# Designing a minibinder for a DjlA domain protein

The target is a bacterial co-chaperone DjlA N-terminal domain-containing protein.

Target sequence: MGLFDMFKGDSEQMTPHLAFATALIYMIGADGKIENEEVGQLLAVLGGEEKGGVIGVGANNKQLLDRAYRYYQKTPIDQFLAETTPLLSDTQKMCILTNLIDSSLADGEAAPIEQQLFNKFLQAFDISEDRFKPFFEVIALKNDRAVFTNANHPNNQPGHTVQLSI

Starting binder sequence: ERLIRLRLRKRGREFELELPESAELVDSFTFAGIPVELFSFRPSPNTLVTIAILQDKDGDYDYFVYVHPLDDDQ

Folding the sequences together gives this model.
Amino acid sequence: MGLFDMFKGDSEQMTPHLAFATALIYMIGADGKIENEEVGQLLAVLGGEEKGGVIGVGANNKQLLDRAYRYYQKTPIDQFLAETTPLLSDTQKMCILTNLIDSSLADGEAAPIEQQLFNKFLQAFDISEDRFKPFFEVIALKNDRAVFTNANHPNNQPGHTVQLSI
Amino acid sequence: ERLIRLRLRKRGREFELELPESAELVDSFTFAGIPVELFSFRPSPNTLVTIAILQDKDGDYDYFVYVHPLDDDQ
Repeated sequence: MGLFDMFKGDSEQMTPHLAFATALIYMIGADGKIENEEVGQLLAVLGGEEKGGVIGVGANNKQLLDRAYRYYQKTPIDQFLAETTPLLSDTQKMCILTNLIDSSLADGEAAPIEQQLFNKFLQAFDISEDRFKPFFEVIALKNDRAVFTNANHPNNQPGHTVQLSI
Repeated sequence: ERLIRLRLRKRGREFELELPESAELVDSFTFAGIPVELFSFRPSPNTLVTIAILQDKDGDYDYFVYVHPLDDDQ
């Protein structure tokens, strides 16, 4: 690469916040299309960042979204994970993972491509499935509308109780 | 209270989205080729509502409603 490429890093430096927004975009774009429904979900997640409730676009969220989308368009997932993992605290990694799984389970089931993508995040963040399992269970329960719409849902059987796998 | 009515098209049908007169356009931008307009209003002192109006590539609209409690300062 040329000399001028060495100076571009300062104008588009990756941050934990940008990594969060970009991770969400990888998930909503996992099937190759980003449509109104996916953008609505993205705005719901990012819109809670400002006190006073302005969704998605308070202080610099438009810039954040534009930078995240541009990064996503030009960067393979494995490069994203390599560049961002050293920047993230354990809490930030867990926050990202819980939001990714919540997004993928919003209609009750994660698509295979979303499951594969989520597993790449777990591996890159070096977070074991056993450690993440209780968080997954809570989020899956939160999104399991079938407990109300499926008359024969196995979790509605007498004697069944909800327990965390800790 | 007086209402602002927006006529929107989805799948060849028109529908009306009614907003209170106090609703303000608080942002407008494009993401992933999708134009987005955000309107906000407070139905009560402790609640902020934001409505995102999105237009897809076929010219059809969707809208999403976000409700935020505003009780942290009270």

All structures and binding outcomes here are computed predictions, not measurements.

## The sheet facing target Asn36 and Ile55

Q: Are the binder substitutions Ile34→Thr and Thr50→Phe harmful or helpful to the complex?

A: Very harmful, by prediction. In the starting design, binder Ile34 rests against target Glu35 and Asn36, and binder Thr50 against target Ile55. The mutant cannot be placed reliably, so its contacts are unknown. Lost nonpolar surface at 34 or added bulk at 50 could be responsible.

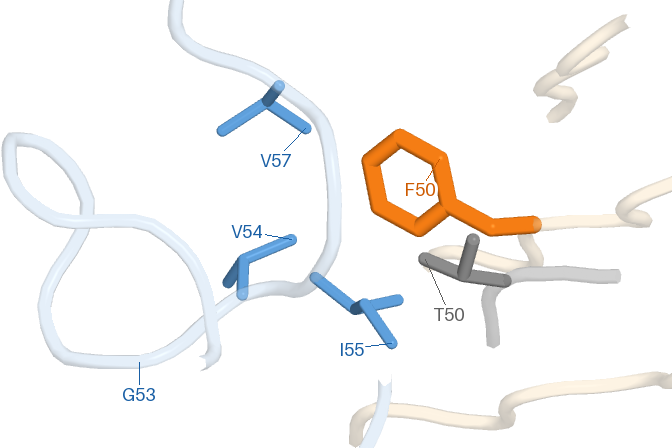
Thr50→Phe near target Gly53, Val54, Ile55 and Val57, with the old side chain gray, the new one orange and target residues blue. Here and below, any dashes link polar atoms that lie close in one sampled model; only those that persist from model to model count as bonds in the text.

Q: Do Leu54→Ser, Asp56→Gln and Tyr66→Phe compromise recognition of the target?

A: Yes, predicted recognition falls sharply, leaving no dependable binding arrangement. Originally, binder Leu54 contacts target Asn36 and Val39, while binder Asp56 grazes Asn36. Binder Tyr66 lies against target Ala44 and Ile55 and hydrogen-bonds to the target's Gly40 backbone. Phenylalanine lacks the hydroxyl for that bond, and serine offers little hydrophobic surface, so several losses may combine. The starting design stays.

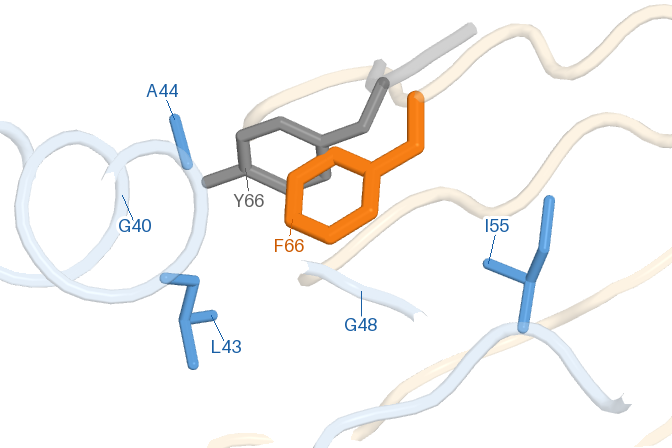
Tyr66→Phe beside target Gly40, Leu43, Ala44 and Ile55.

Q: Do Thr50→Glu and Tyr61→Ala weaken binding?

A: No, they are predicted to strengthen it. Binder Glu50 keeps threonine's contact with target Ile55, and Ala61 brushes target Asn36, where tyrosine had no steady partner. Asn36 also gains a backbone hydrogen bond with binder Asp60 and loses contact with binder Ile34. Removing the ring may let the strand settle, though neither substitution is tested alone. This mutant becomes the best design so far.

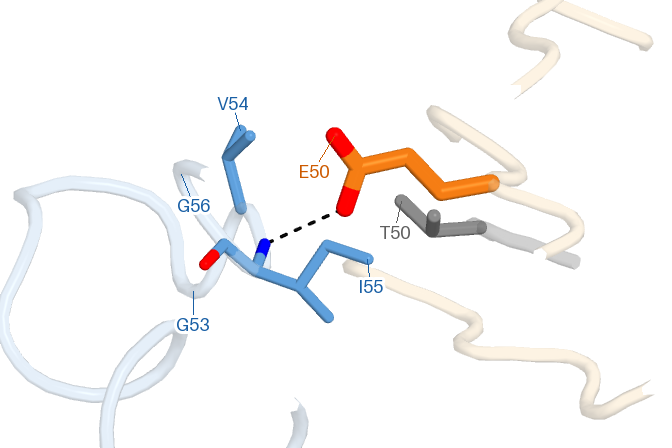
Thr50→Glu beside target Gly53, Val54, Ile55 and Gly56.

## The flanks at target Lys62 and Asn36

Q: Would Phe29→Tyr and Asp60→Asn likely compromise the binder's hold?

A: Unlikely; the hold is predicted to tighten. Binder Tyr29 lies against target Lys62 and Leu65 just as phenylalanine does, and binder Asn60 retains the backbone bond with target Asn36. The binder shifts, however: its Leu38 moves from target Val57 to target Asn60, and its Glu50 reaches target Gly58 and hydrogen-bonds to the Ala59 backbone. That shift may help, as may shedding a negative charge near an acidic stretch of the target. Both substitutions carry forward.

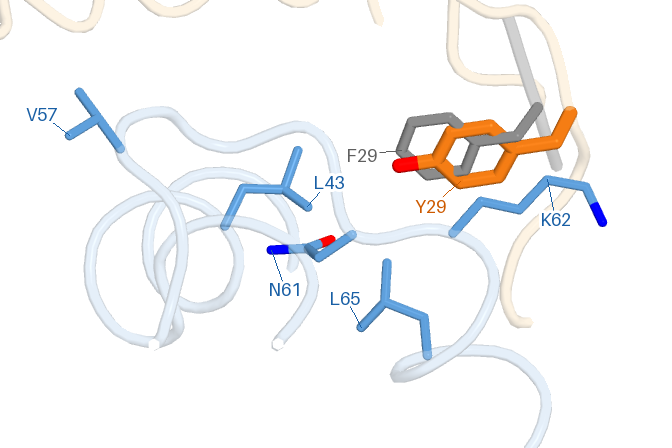
Phe29→Tyr near target Val57, Asn61, Lys62 and Leu65.

Q: What would you expect Ser28→Glu and Asp56→Asn to do to binding strength, if anything?

A: The prediction is much weaker binding, so neither is kept. Binder Glu28 gains a glancing contact with target Lys62, and Asn56 skims target Asn36 as aspartate does. Binder Ile34 loses target Glu35, binder Leu38 loses target Asn60, and binder Glu50 moves from target Gly58 to Gly56 and Val57. These changes do not clearly explain so large a drop.

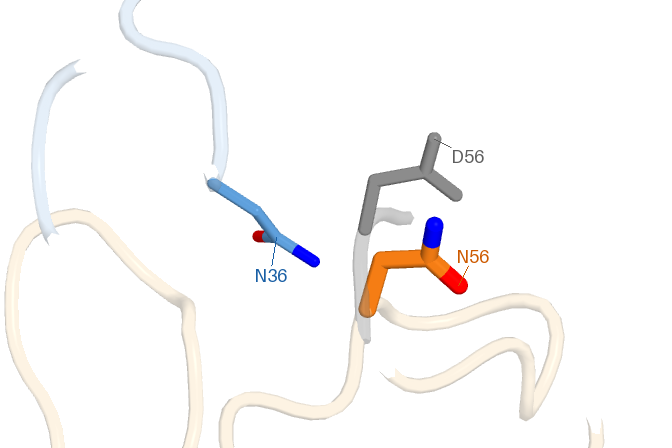
Asp56→Asn beside target Asn36.

Q: True or false: a mutant with Tyr29→His, Leu48→Ile and Leu54→Phe binds about as well as the best design so far?

A: False; predicted binding is far worse, and its geometry is uncertain. Before substitution, binder Tyr29 covers target Lys62 and Leu65, Leu48 grazes target Val57 and Gly58, and Leu54 fits against target Asn36 and Val39. A smaller, more polar ring at 29 or a bulky ring at 54 might upset that fit.

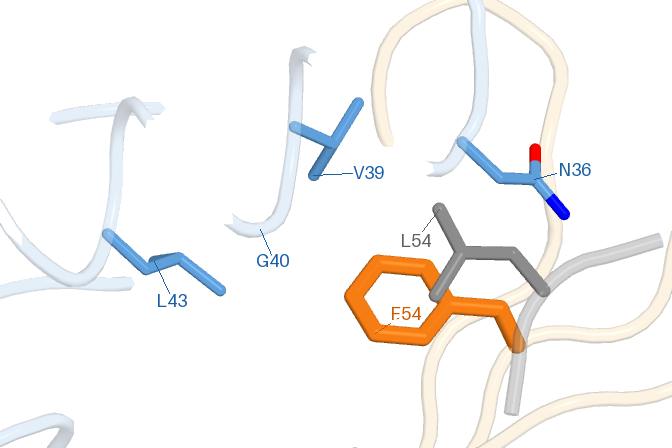
Leu54→Phe facing target Asn36, Val39, Gly40 and Leu43.

Q: Do Pro43→Ala, Asp56→Asn and Asp71→Pro help or harm the complex?

A: They harm the modelled complex greatly. Binder positions 43 and 71 sit in loops without lasting target contacts before or after, and 56 still skims target Asn36. Elsewhere, binder Glu50 switches its hydrogen bond from the backbone of target Ala59 to that of Val57, and binder Ile34 loses target Glu35. The recurring Asp56→Asn is a suspect, but removing and adding prolines could also disturb the binder's loops.

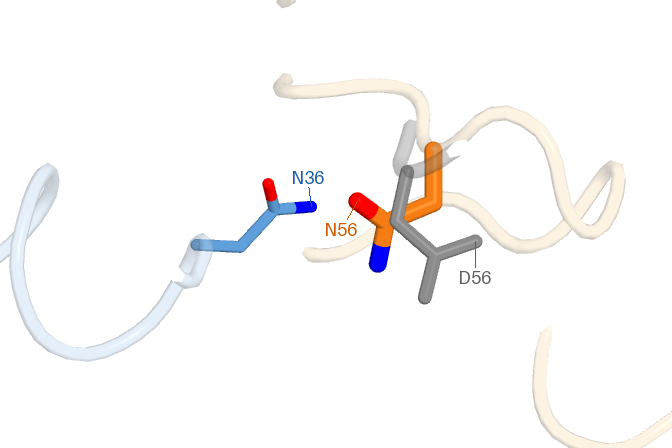
Asp56→Asn next to target Asn36.

## The face over target Val39, Gly40 and Leu43

Q: Is recognition compromised by Ala52→Gly and Tyr66→Leu?

A: Yes, severely in the prediction, which yields no trustworthy placement. In the best design so far, binder Ala52 lightly meets target Leu43. Binder Tyr66 contacts target Leu43, Ala44 and Ala59 and bonds to the Gly40 backbone. Leucine has neither tyrosine's reach nor its hydroxyl, and glycine tends to destabilize strands, so either substitution could contribute.

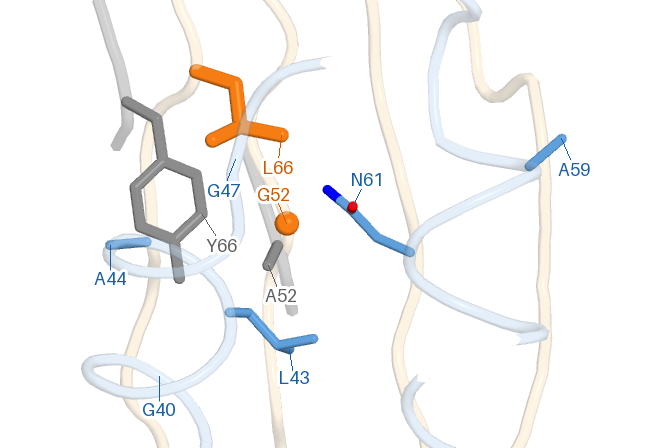
Tyr66→Leu and Ala52→Gly near target Gly40, Leu43, Ala44 and Ala59.

Q: Do Phe31→Asn and Phe64→Arg weaken binding?

A: Yes, computed binding is far weaker, with no convincing arrangement of the pair. Binder Phe31 normally nestles among target Ile25, Val39, Leu42, Leu65 and Tyr69, while binder Phe64 lies over target Asn36, Glu37 and Gly40. Asparagine seems poorly suited to that hydrophobic pocket, and any attraction between arginine and Glu37 apparently fails to compensate.

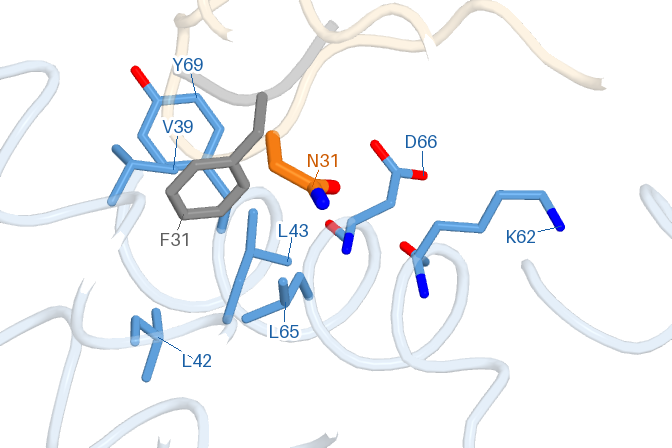
Phe31→Asn among target Val39, Leu42, Leu65 and Tyr69.

Q: Would Pro35→Arg, Val36→Ile and Asn46→Arg loosen the binder's hold?

A: Unlikely; a tighter hold is expected. Binder Ile36 lightly touches target Val39 and Leu43, where valine reaches only Leu43. Positions 35 and 46 have no steady target partner in either form, and binder His68 loses target Val57. The contacts explain little, although replacing a strand proline could steady the sheet, and isoleucine may fill space better. All three substitutions enter the best design so far.

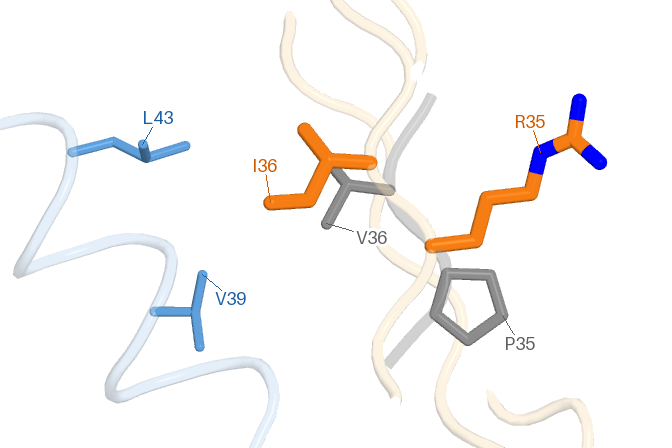
Val36→Ile and Pro35→Arg with target Val39 and Leu43.

Q: What should Phe31→Ala, Glu50→Asp and Ala52→Asn do to binding strength?

A: Probably weaken it greatly; the prediction offers no reliable complex. Alanine removes the binder ring that fills the pocket around target Leu42 and Leu65. Binder Glu50 by now lies along target Gly56 and Val57, bonding to the Val57 backbone, which the shorter aspartate may not reach. Asn52 also puts a polar group where alanine grazes target Leu43. Their separate costs are unknown.

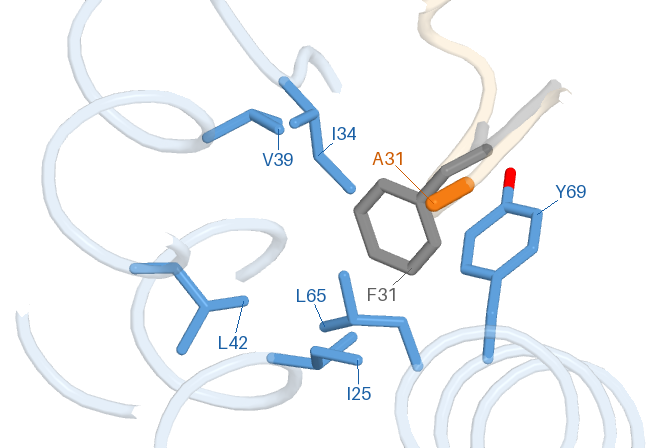
Phe31→Ala surrounded by target Ile25, Val39, Leu42, Leu65 and Tyr69.

## Around the target's Ile34 to Glu37 stretch

Q: True or false: Ile34→Tyr with Asp56→Leu leaves binding about equal to that of the best design so far?

A: False; the mutant is predicted to bind far worse. Binder Tyr34 trades isoleucine's contact with target Glu35 for Asn36 and Val39, and hydrogen-bonds to the backbones of target Ile34 and Asn36. Binder Leu56 still only skims Asn36, while binder Asn60 loses its backbone bond there. That loss, or the removal of Asp56, may outweigh the new bonds.

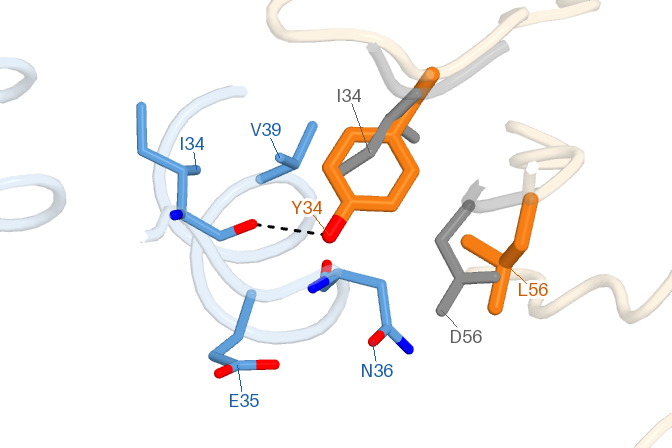
Ile34→Tyr and Asp56→Leu beside target Ile34, Glu35, Asn36 and Val39.

Q: Are Ala32→Val and Phe64→Val harmful or helpful?

A: Strongly harmful, as modelled. Binder Val32 keeps alanine's contacts with target Ile34 and Tyr69. Binder Val64 retains target Gly40 and gains Ala44, but gives up Asn36 and Glu37. The binder's Asp62 and Tyr66 lose their hydrogen bonds, and its Phe31 loses target Ile25. Despite a new salt bridge from binder Lys10 to target Glu37, the sheet seems less well seated.

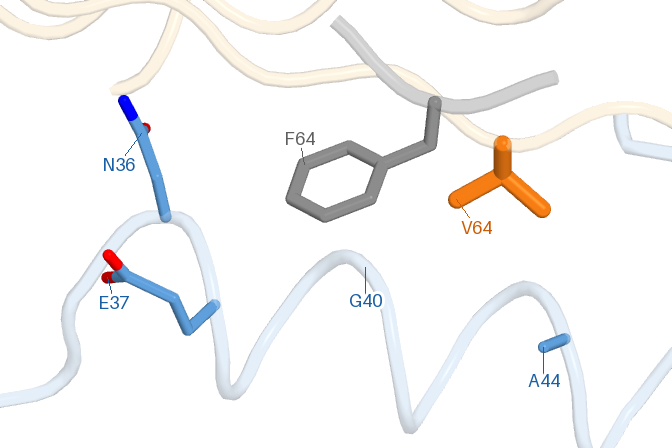
Phe64→Val over target Asn36, Glu37, Gly40 and Ala44.

## The binder's periphery

Q: Do Arg46→Asp and Pro69→Asp compromise recognition?

A: No, predicted recognition is about the same. Neither binder position engages the target steadily before or after, which may explain the tolerance. Binder Val26 gains target Asn60, and binder His68 and Leu70 gain target Val57, without evident benefit. The substitutions are not carried forward.

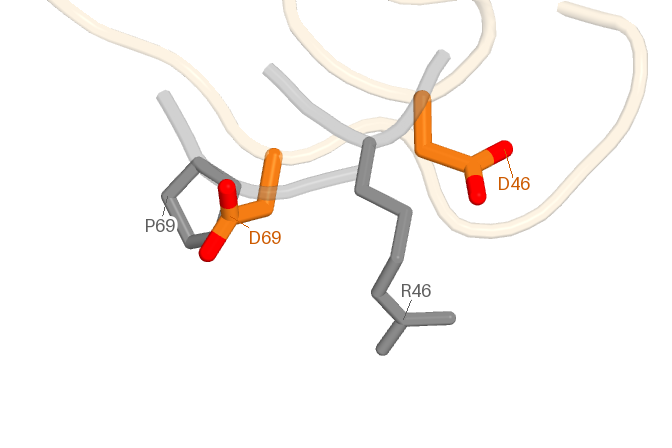
Pro69→Asp and Arg46→Asp, with no target residue near enough to draw.

## The target helices bearing Asn36 and Leu65

Q: Does combining Phe31→Tyr with Leu54→Phe weaken binding?

A: Yes, by a wide predicted margin. Binder Tyr31 stays in the pocket and hydrogen-bonds to the backbone of target Leu65, but loses Ile25. Binder Phe54 adds target Gly40 and Leu43 to leucine's contacts. Meanwhile, binder Tyr29 loses target Leu65 and binder Phe64 loses target Asn36. Burying a hydroxyl or crowding neighbors may cost more than the added contacts return.

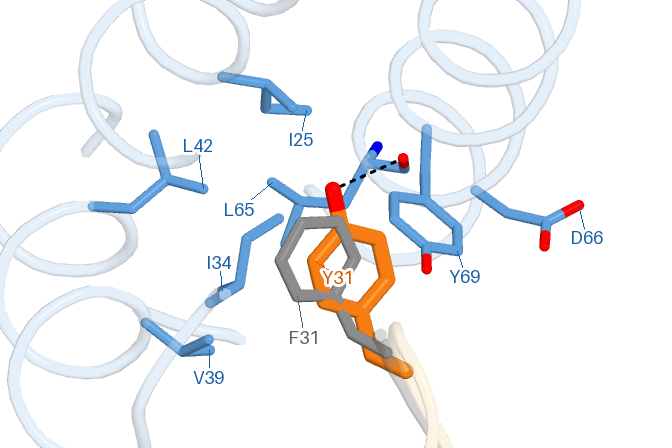
Phe31→Tyr among target Ile25, Val39, Leu42, Leu65 and Tyr69.

Q: Would Tyr29→Asp and Ile36→Thr likely compromise the hold?

A: Yes, a much looser hold is expected. Binder Asp29 forms a salt bridge with target Lys62, but gives up the ring's packing against Lys62 and Leu65 and sits near the negative target Asp66. Binder Thr36 loses isoleucine's light touch on target Val39 and Leu43. Repulsion and lost nonpolar contact plausibly outweigh the salt bridge.

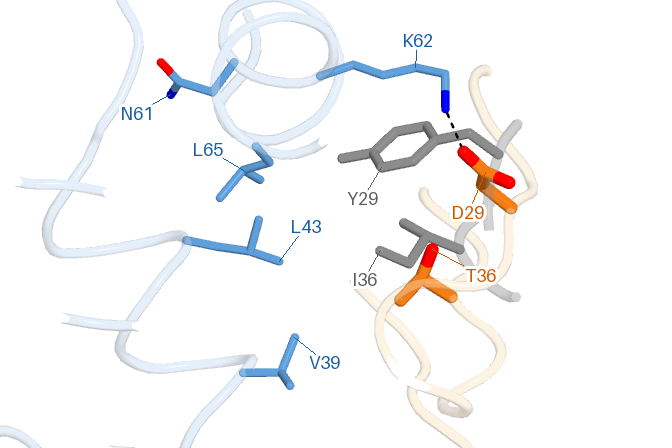
Tyr29→Asp and Ile36→Thr near target Val39, Leu43, Lys62 and Leu65.

Q: What effect on binding would you expect from Ala61→Ile and Asp62→Leu?

A: A large predicted weakening. Binder position 61 brushes target Asn36 either way. Binder Leu62 touches target Asn36 and Glu37 but cannot make aspartate's hydrogen bond to Asn36, and binder Phe64 loses contact with that residue too. This suggests that Asn36 prefers a polar partner here, although added bulk at 61 may contribute.

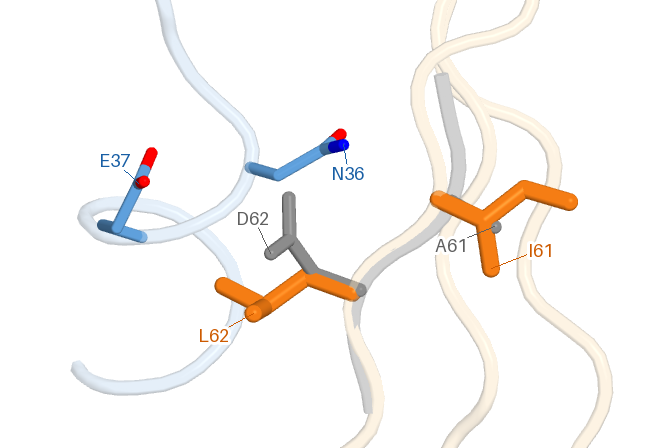
Asp62→Leu and Ala61→Ile beside target Asn36 and Glu37.

## The whole interface

The best design overall carries Phe29→Tyr, Pro35→Arg, Val36→Ile, Asn46→Arg, Thr50→Glu, Asp60→Asn and Tyr61→Ala. It is predicted to bind far better than the starting design, with a confidently modelled interface.

Final binder sequence: ERLIRLRLRKRGREFELELPESAELVDSYTFAGIRIELFSFRPSPRTLVEIAILQDKDGNADYFVYVHPLDDDQ

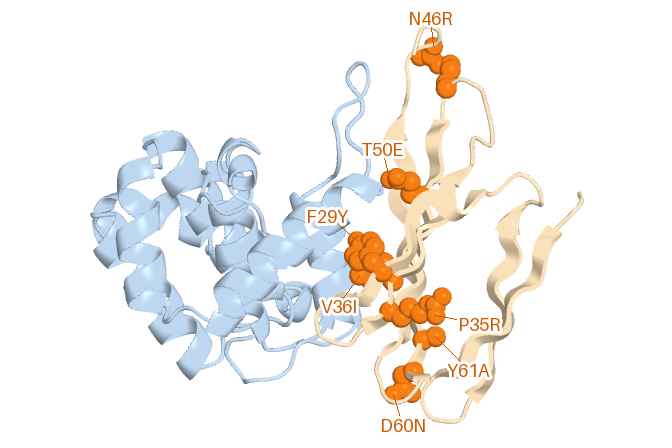
The final complex, with the target pale blue, the binder pale orange and side chains that differ from the start as orange spheres.

The predictions favor a sheet that presents aromatic rings to the target's helices. Binder Phe31 fills the pocket of target Ile25, Val39, Leu42, Leu65 and Tyr69, while a ring at binder 29 covers target Lys62 and Leu65. Binder Phe64 and Tyr66 meet the helix at target Gly40, whose lack of a side chain leaves backbone open to a flat ring and a hydroxyl. Medium-sized aliphatic residues at binder 34 and 54 complete this surface.

Around it, the predictions favor specific polar partners: binder Asp62 and a backbone bond at Asn60 for target Asn36, and binder Glu50 for the target's Val57 backbone. Binder Asp56 also seems worth keeping despite its faint contact, since every mutant replacing it fares far worse.

Because substitutions always come in groups, these preferences remain inferences. The predictions argue against shrinking the rings at 29, 31, 64 and 66, putting polar groups at 31 or a negative charge at 29, enlarging Leu54 to phenylalanine, and removing the hydrogen-bonding groups at 62 and 66. They favor preserving this fit over adding a bond or salt bridge at its expense.